# A nanobody against a helical face of a GAT domain protein

A protein surface that mixes oily and charged side chains poses two problems at once. A binder has to cover the oily patches closely, while giving any charged group it buries a partner to replace the water it loses. The target here, a GAT domain-containing protein from Nepenthes gracilis, presents such a surface, mostly on helix. All structures and effects described below come from computation, and none has been measured in an experiment.

Target sequence: MQASVGMPINALRRLDETTASEVESSSIESMRNVMDLLANMLQAIDPKNHMAVKDKVIVDLIDRCRANQTKLMQMLTTTVDEGLLALGLELNDALQCALDKHDAIRFVLSVGHAWML

Starting nanobody (VHH): QVQLQESGGGSVQAGGSLTLSCAASGYVSRIKIMGWFRQAPGKENEGVAAITIRTGAATYADSVKGRFTISRDNAKDTVYLRMNSLKPEDTAIYYCASLVSSELTGIIEIYWGQGTQVTVSS

Co-folded model of the target and the binder:
Amino acid sequence: MQASVGMPINALRRLDETTASEVESSSIESMRNVMDLLANMLQAIDPKNHMAVKDKVIVDLIDRCRANQTKLMQMLTTTVDEGLLALGLELNDALQCALDKHDAIRFVLSVGHAWML
Amino acid sequence: QVQLQESGGGSVQAGGSLTLSCAASGYVSRIKIMGWFRQAPGKENEGVAAITIRTGAATYADSVKGRFTISRDNAKDTVYLRMNSLKPEDTAIYYCASLVSSELTGIIEIYWGQGTQVTVSS
Repeated sequence: MQASVGMPINALRRLDETTASEVESSSIESMRNVMDLLANMLQAIDPKNHMAVKDKVIVDLIDRCRANQTKLMQMLTTTVDEGLLALGLELNDALQCALDKHDAIRFVLSVGHAWML
Repeated sequence: QVQLQESGGGSVQAGGSLTLSCAASGYVSRIKIMGWFRQAPGKENEGVAAITIRTGAATYADSVKGRFTISRDNAKDTVYLRMNSLKPEDTAIYYCASLVSSELTGIIEIYWGQGTQVTVSS
């Protein structure tokens, strides 16, 4: 670990904390934009299009949202800003709701064979 | 194992209403999604509605949107299908289904009820 020469340790610590908070805020905003796009596309699904949930854009957004949820939860374990923690937890709830909506649509649209058990 | 018991089927005049119930028992904590499917004589199975257990997110087949509502009672491990403005075309056997997932293996299983008859006369 190398510290910058000529800068007091307290100033370096404050800069590091501010930079981390700005990165976390930017990441949350980016993740929310991806989730919002997915949610809008799920609301706009044409029910006559049985292939809608297999659309490559929707599949890509689902994959990105699942990956983002993992990254978000990892980030929140080290987040010290109470405001960012609250925003992140709210985003996690919204992510789960969007992903659940996709799963419900897939369940209904799957041509389930009537299996006798 | 998960067991599903449907109830609430019957006969009703066109324009009428019925509410179906599906009570889940057994390892209910493993249920992720519950939903309704139907099969009319000579027709293929059709998905009707589904609801996610954790968040309550719901979806509907186009043919029933605005007329049917799916809901869940967490305390009773029961889902309901409220069917309004019924049409003769809604006549079918309605089956409750549950999607169950093992967290350890990721294996997905679907459990089905025995079905309940809904008959809508003109």

Numbering runs sequentially along each chain and follows no antibody scheme. At the start, the nanobody's CDR2 loop lies along the target from Gln96 to Val108, while binder residues Ile33, Phe37, Ala50 and Leu99 gather around the target's Phe107. Each trial mutates the running best, initially this starting design, and is compared with it.

## CDR2 and its neighbours

Trial 1 pairs A58G in CDR2 with A97V in CDR3, and predicted binding is reduced. The binder's Ala58 makes a backbone hydrogen bond to the target's Lys101, and its Ala97 grazes the target's Phe107. The variant cannot be placed reliably on the target. Glycine may loosen the backbone or valine may crowd its surroundings, but the two effects cannot be separated.

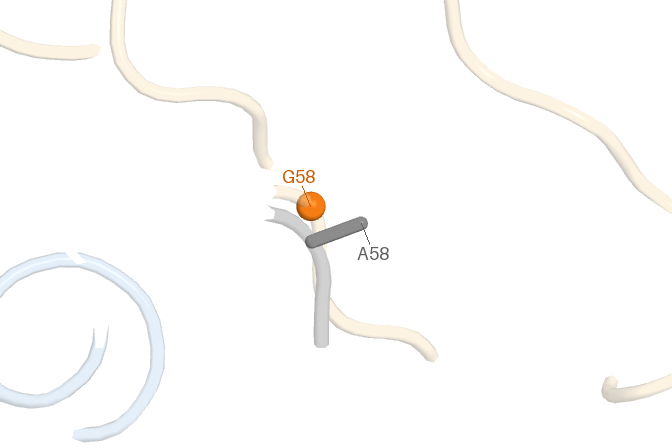
A58G, with no target residue near enough to draw; close-ups show the old side chain in gray, the new in orange and target residues in blue. Throughout, dashed lines are the polar contacts of just the one model drawn; the description keeps to bonds found in a majority of the models.

Trial 2 combines I33L in CDR1 with T59D in CDR2. Predicted binding is greatly reduced, and no dependable pose emerges. The binder's Ile33 rests on the target's Asp103 and Phe107, and its Thr59 on the target's Ala104, Ile105 and Val108. Burying aspartate on that nonpolar patch would be costly, although leucine's different branching could also contribute.

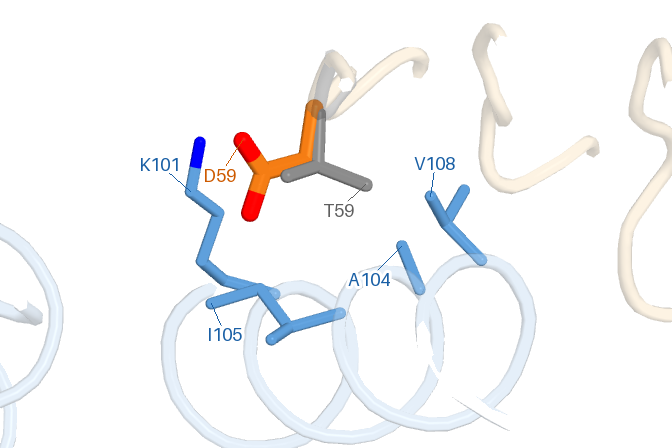
T59D laid onto the earlier pose, beside target Lys101, Ala104, Ile105 and Val108.

With T52Y in trial 3, predicted binding is reduced. The binder's Thr52 sits against the target's Asp100, and the tyrosine variant has no trustworthy placement. The ring is probably too large for this part of CDR2.

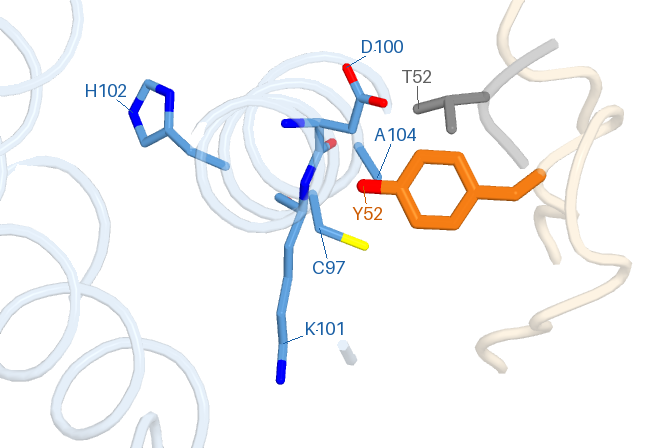
T52Y among target Cys97, Asp100, Lys101 and Ala104.

Trial 4 makes R54H and T55M, both in CDR2, and leaves predicted binding essentially unchanged. Histidine gives up arginine's contact with the target's Gln96. Methionine cannot keep threonine's hydrogen bond to the target's Asp100, but it touches both target residues, and the binder's Thr52 now supplies a hydrogen bond to Asp100. The losses and gains seem to balance.

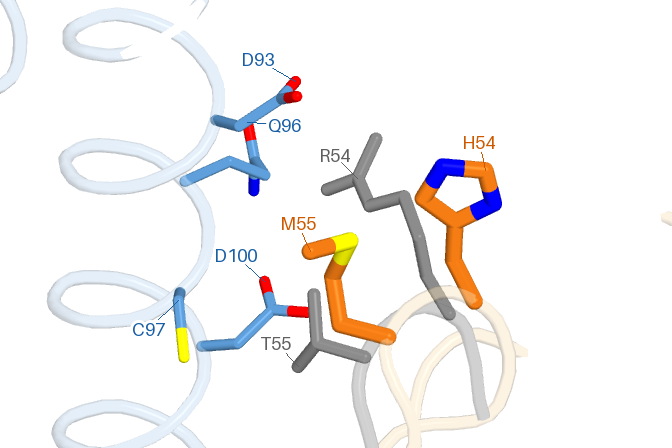
T55M and R54H near target Gln96, Cys97 and Asp100.

Trial 5 tries T52A, and predicted binding is greatly improved. Alanine still meets the target's Asp100. The binder's Thr55 gains contacts with the target's Gln96 and Cys97, and the binder's Ala97 settles onto the target's Phe107, although Ala50 in CDR2 loses touch with that ring. Together with the tyrosine result, this suggests that a small side chain lets the loop seat more closely. T52A enters the running best.

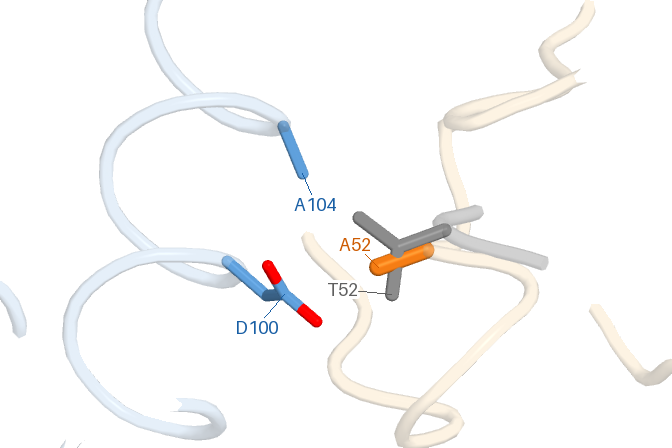
T52A beside target Asp100 and Ala104.

After R54K in trial 6, predicted binding is about unchanged. In the running best, Arg54 packs against and hydrogen-bonds to the target's Gln96, whereas lysine only brushes the target's Gln96 and Asp100. That hydrogen bond appears to be worth little. The running best keeps arginine.

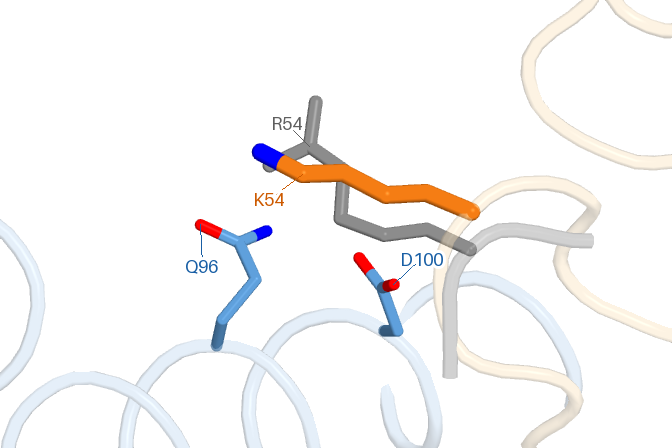
R54K near target Gln96 and Asp100.

## Around the target's Arg106 and Phe107

Trial 7 repeats R54K alongside L99E in CDR3, and predicted binding is improved. Lysine leans on the target's Gln96 without arginine's hydrogen bond. Glutamate keeps leucine's contact with the target's Phe107 and adds a salt bridge to the target's Arg106, while the binder's Ala50 returns to the ring. Since R54K alone made little difference, L99E is the likely cause: its methylene groups can lie on the ring while its carboxylate pairs with the positive charge next door. Both mutations are carried forward.

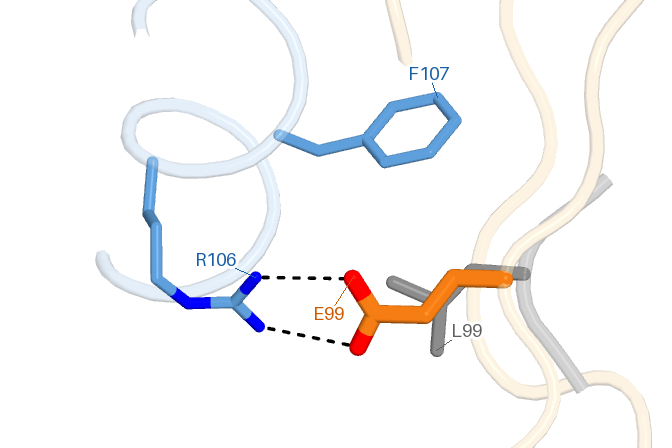
L99E with target Arg106 and Phe107.

In trial 8, G35L in CDR1 and I110V in CDR3 leave predicted binding sharply reduced, with no credible pose. The binder's Gly35 lies just within reach of the target's Phe107, and its Ile110 covers the target's Phe107 and Val111. Leucine might fill space that the ring needs, but this trial alone cannot assign blame.

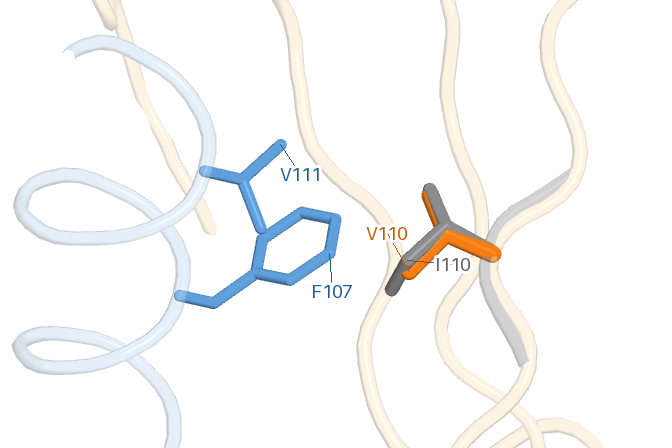
I110V laid onto the earlier pose, beside target Phe107 and Val111.

Predicted binding is reduced by E99H in trial 9. Histidine still touches the target's Phe107, but the salt bridge to the target's Arg106 disappears. A new contact between the binder's Ile33 and the target's Ala104 does not appear to compensate, which suggests that the negative charge matters.

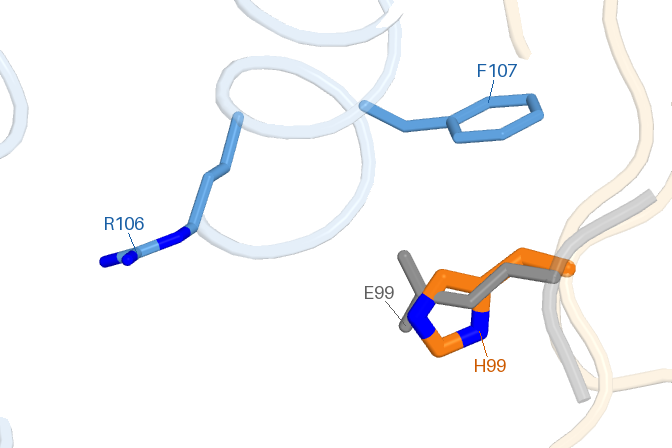
E99H with target Arg106 and Phe107.

Trial 10, I110T, leaves predicted binding much the same. The smaller, more polar threonine stays on the target's Phe107 but no longer reaches the target's Val111, so that contact seems dispensable. The running best retains isoleucine.

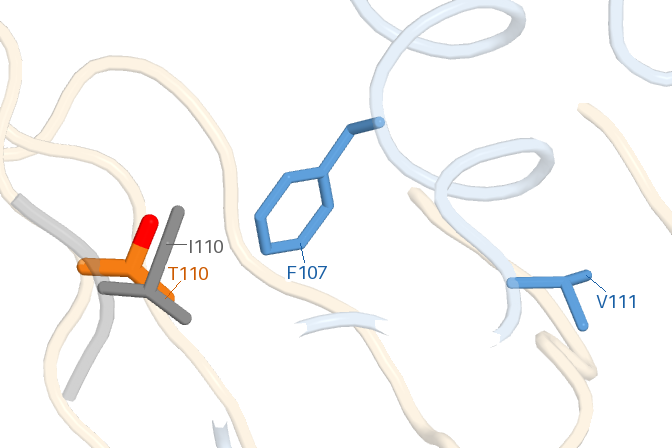
I110T beside target Phe107 and Val111.

Trial 11 introduces A50F in CDR2, and predicted binding is greatly reduced. The binder's Ala50 fits against the target's Ala104 and Phe107, and with phenylalanine there the complex cannot be modelled with confidence. A nonpolar site can still be short of room, and a space that suits a methyl group probably cannot take a ring.

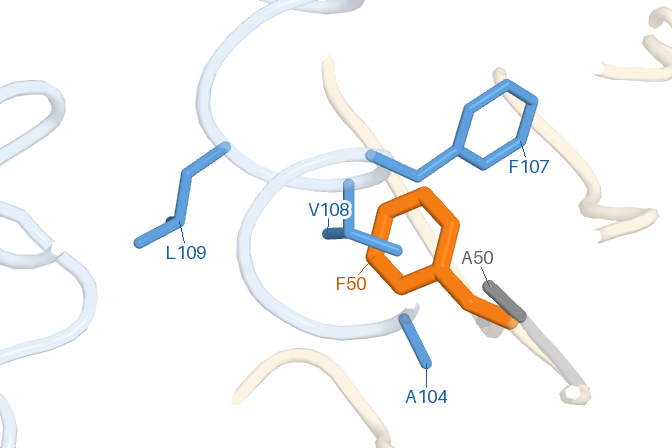
A50F laid onto the earlier pose, among target Ala104, Phe107 and Val108.

## Along CDR3

With S98I and I110E in trial 12, predicted binding is effectively unchanged. At binder position 98, isoleucine skims the target's Phe107 just as serine does. Glutamate at 110 stays on that ring but leaves the target's Val111, and the framework's Phe37 and Trp112 lose contact with the target's Gly112 and Val111, respectively. Tolerance of a charge suggests that binder position 110 is partly exposed to water.

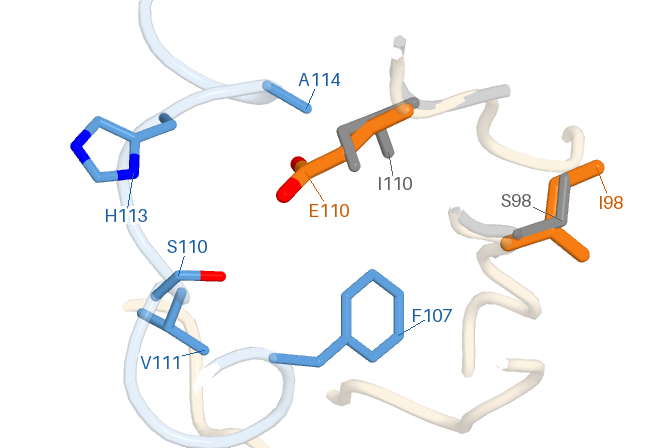
I110E and S98I near target Phe107, Ser110 and Val111.

Trial 13 makes S98Y and E99F, and predicted binding is heavily reduced. The nanobody shifts its pose. Tyrosine finds no lasting contact, and phenylalanine lands on the target's Ala104, Val108 and Trp115, abandoning glutamate's partners, Arg106 and Phe107. The binder's Phe37 and Lys54 lose contacts too. Added bulk and the missing salt bridge may both contribute.

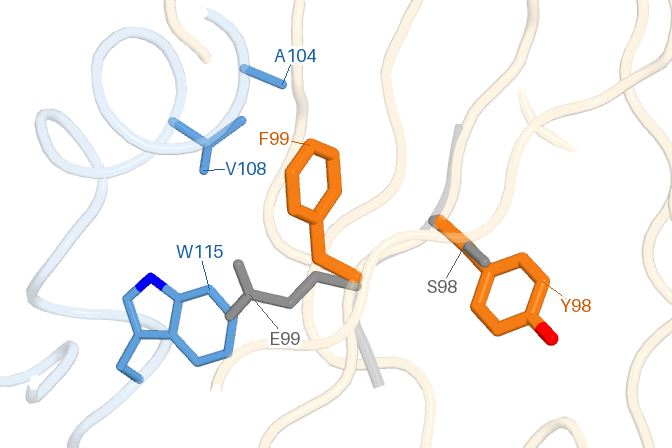
E99F and S98Y with target Ala104, Val108 and Trp115, the old binder laid onto the new pose.

Predicted binding stays about unchanged with I107L in trial 14. Neither side chain at this CDR3 position touches the target consistently, so a neutral result is unsurprising.

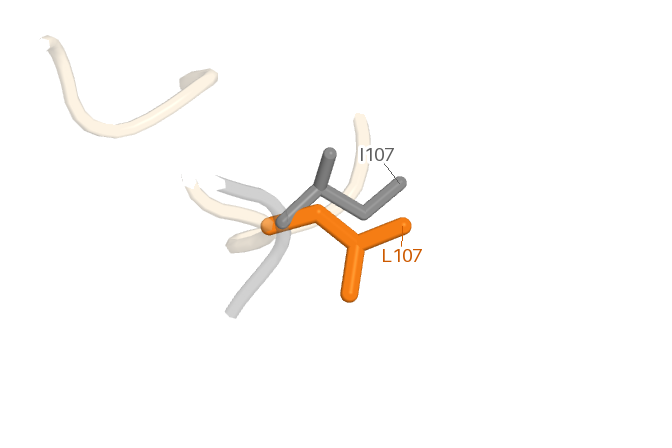
I107L, with no target residue near enough to draw.

Trial 15 pairs S98P with E99L, and predicted binding is greatly reduced. Proline, like serine, grazes the target's Phe107. Leucine keeps contact with that ring but cannot form the salt bridge to the target's Arg106. The pose moves, and the binder's Phe37 leaves the target's Val111 and Gly112. Proline may also distort the start of CDR3, so leucine cannot be held solely responsible.

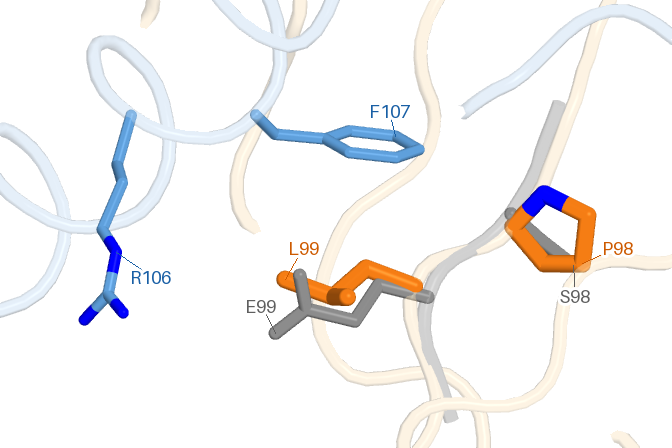
E99L and S98P near target Arg106 and Phe107.

In trial 16, E99R alone leaves predicted binding steeply reduced. Arginine still lies on the target's Phe107, but it replaces the salt bridge with a positive charge near the target's Arg106. Repulsion would explain why it fares worse than the mostly uncharged histidine.

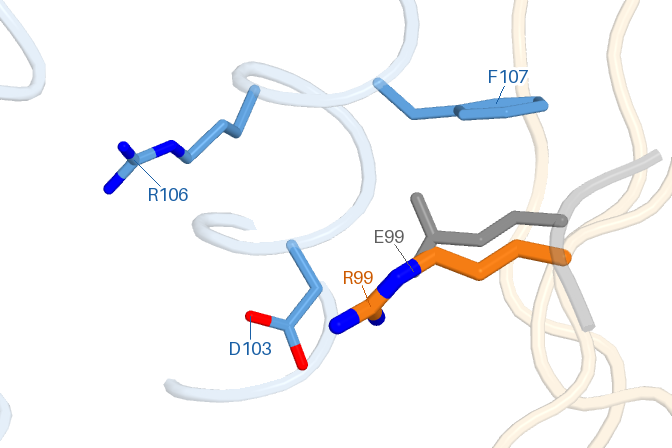
E99R with target Asp103, Arg106 and Phe107.

Trial 17 tests I110V by itself, and predicted binding is virtually unchanged. Valine preserves isoleucine's contacts with the target's Phe107 and Val111. This points to G35L as the likely source of the loss in trial 8.

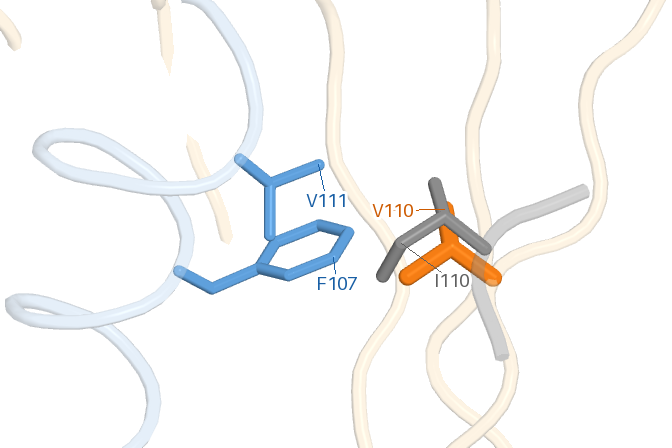
I110V beside target Phe107 and Val111.

## CDR1

Trial 18, I33V, leaves predicted binding about the same. Valine keeps isoleucine's contacts with the target's Asp103 and Phe107, so the extra carbon seems unnecessary. The binder's Thr55 gains a backbone hydrogen bond to the target's Asp100, while its Ala50 slips off Phe107. The Ala50 contact also vanishes in several other neutral trials, making it a poor guide to outcome.

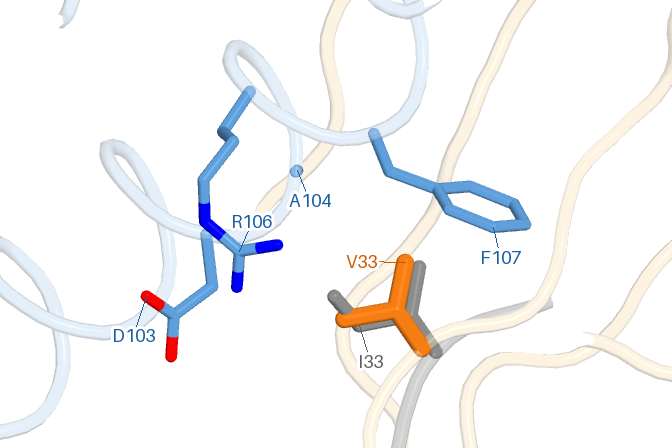
I33V among target Asp103, Ala104, Arg106 and Phe107.

## The whole interface

The best design overall comes from trial 7 and carries T52A, R54K and L99E. Its interface is modelled with confidence, and its predicted binding is greatly improved over the start.

Final nanobody: QVQLQESGGGSVQAGGSLTLSCAASGYVSRIKIMGWFRQAPGKENEGVAAIAIKTGAATYADSVKGRFTISRDNAKDTVYLRMNSLKPEDTAIYYCASEVSSELTGIIEIYWGQGTQVTVSS

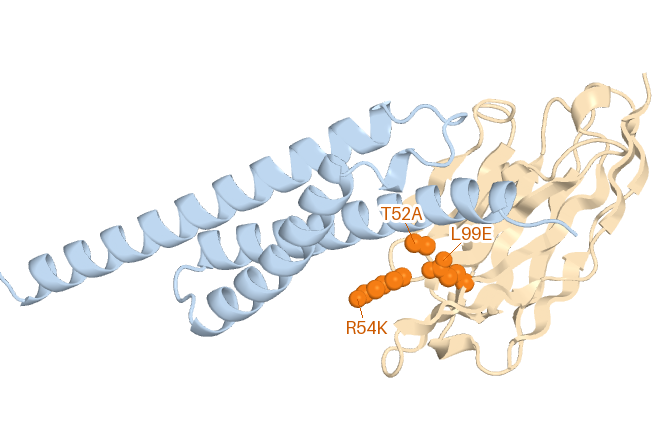
The final complex, with the target pale blue, the binder pale orange and the side chains that differ from the start as orange spheres.

The predictions favor a binder that surrounds the target's Phe107 without crowding it. Binder residues Ile33 (or valine), Phe37, Ala50 and Ala97 provide the nonpolar cover, and position 35 probably needs to stay tiny. Position 99 does best with glutamate, which touches the ring and pairs with the target's Arg106.

Along CDR2, the predictions favor a small alanine at 52 against the target's Asp100. The best design also retains Thr55's hydrogen bond to Asp100, Ala58's backbone bond to the target's Lys101, and an uncharged Thr59 over the target's Ala104, Ile105 and Val108, though none of these binder residues is tested alone. Binder positions 54, 107 and 110 tolerate the substitutions tried. The changes to avoid are aromatic rings at binder positions 50 and 52, loss or reversal of the negative charge at 99 and, less certainly, bulk at 35 or a charge at 59.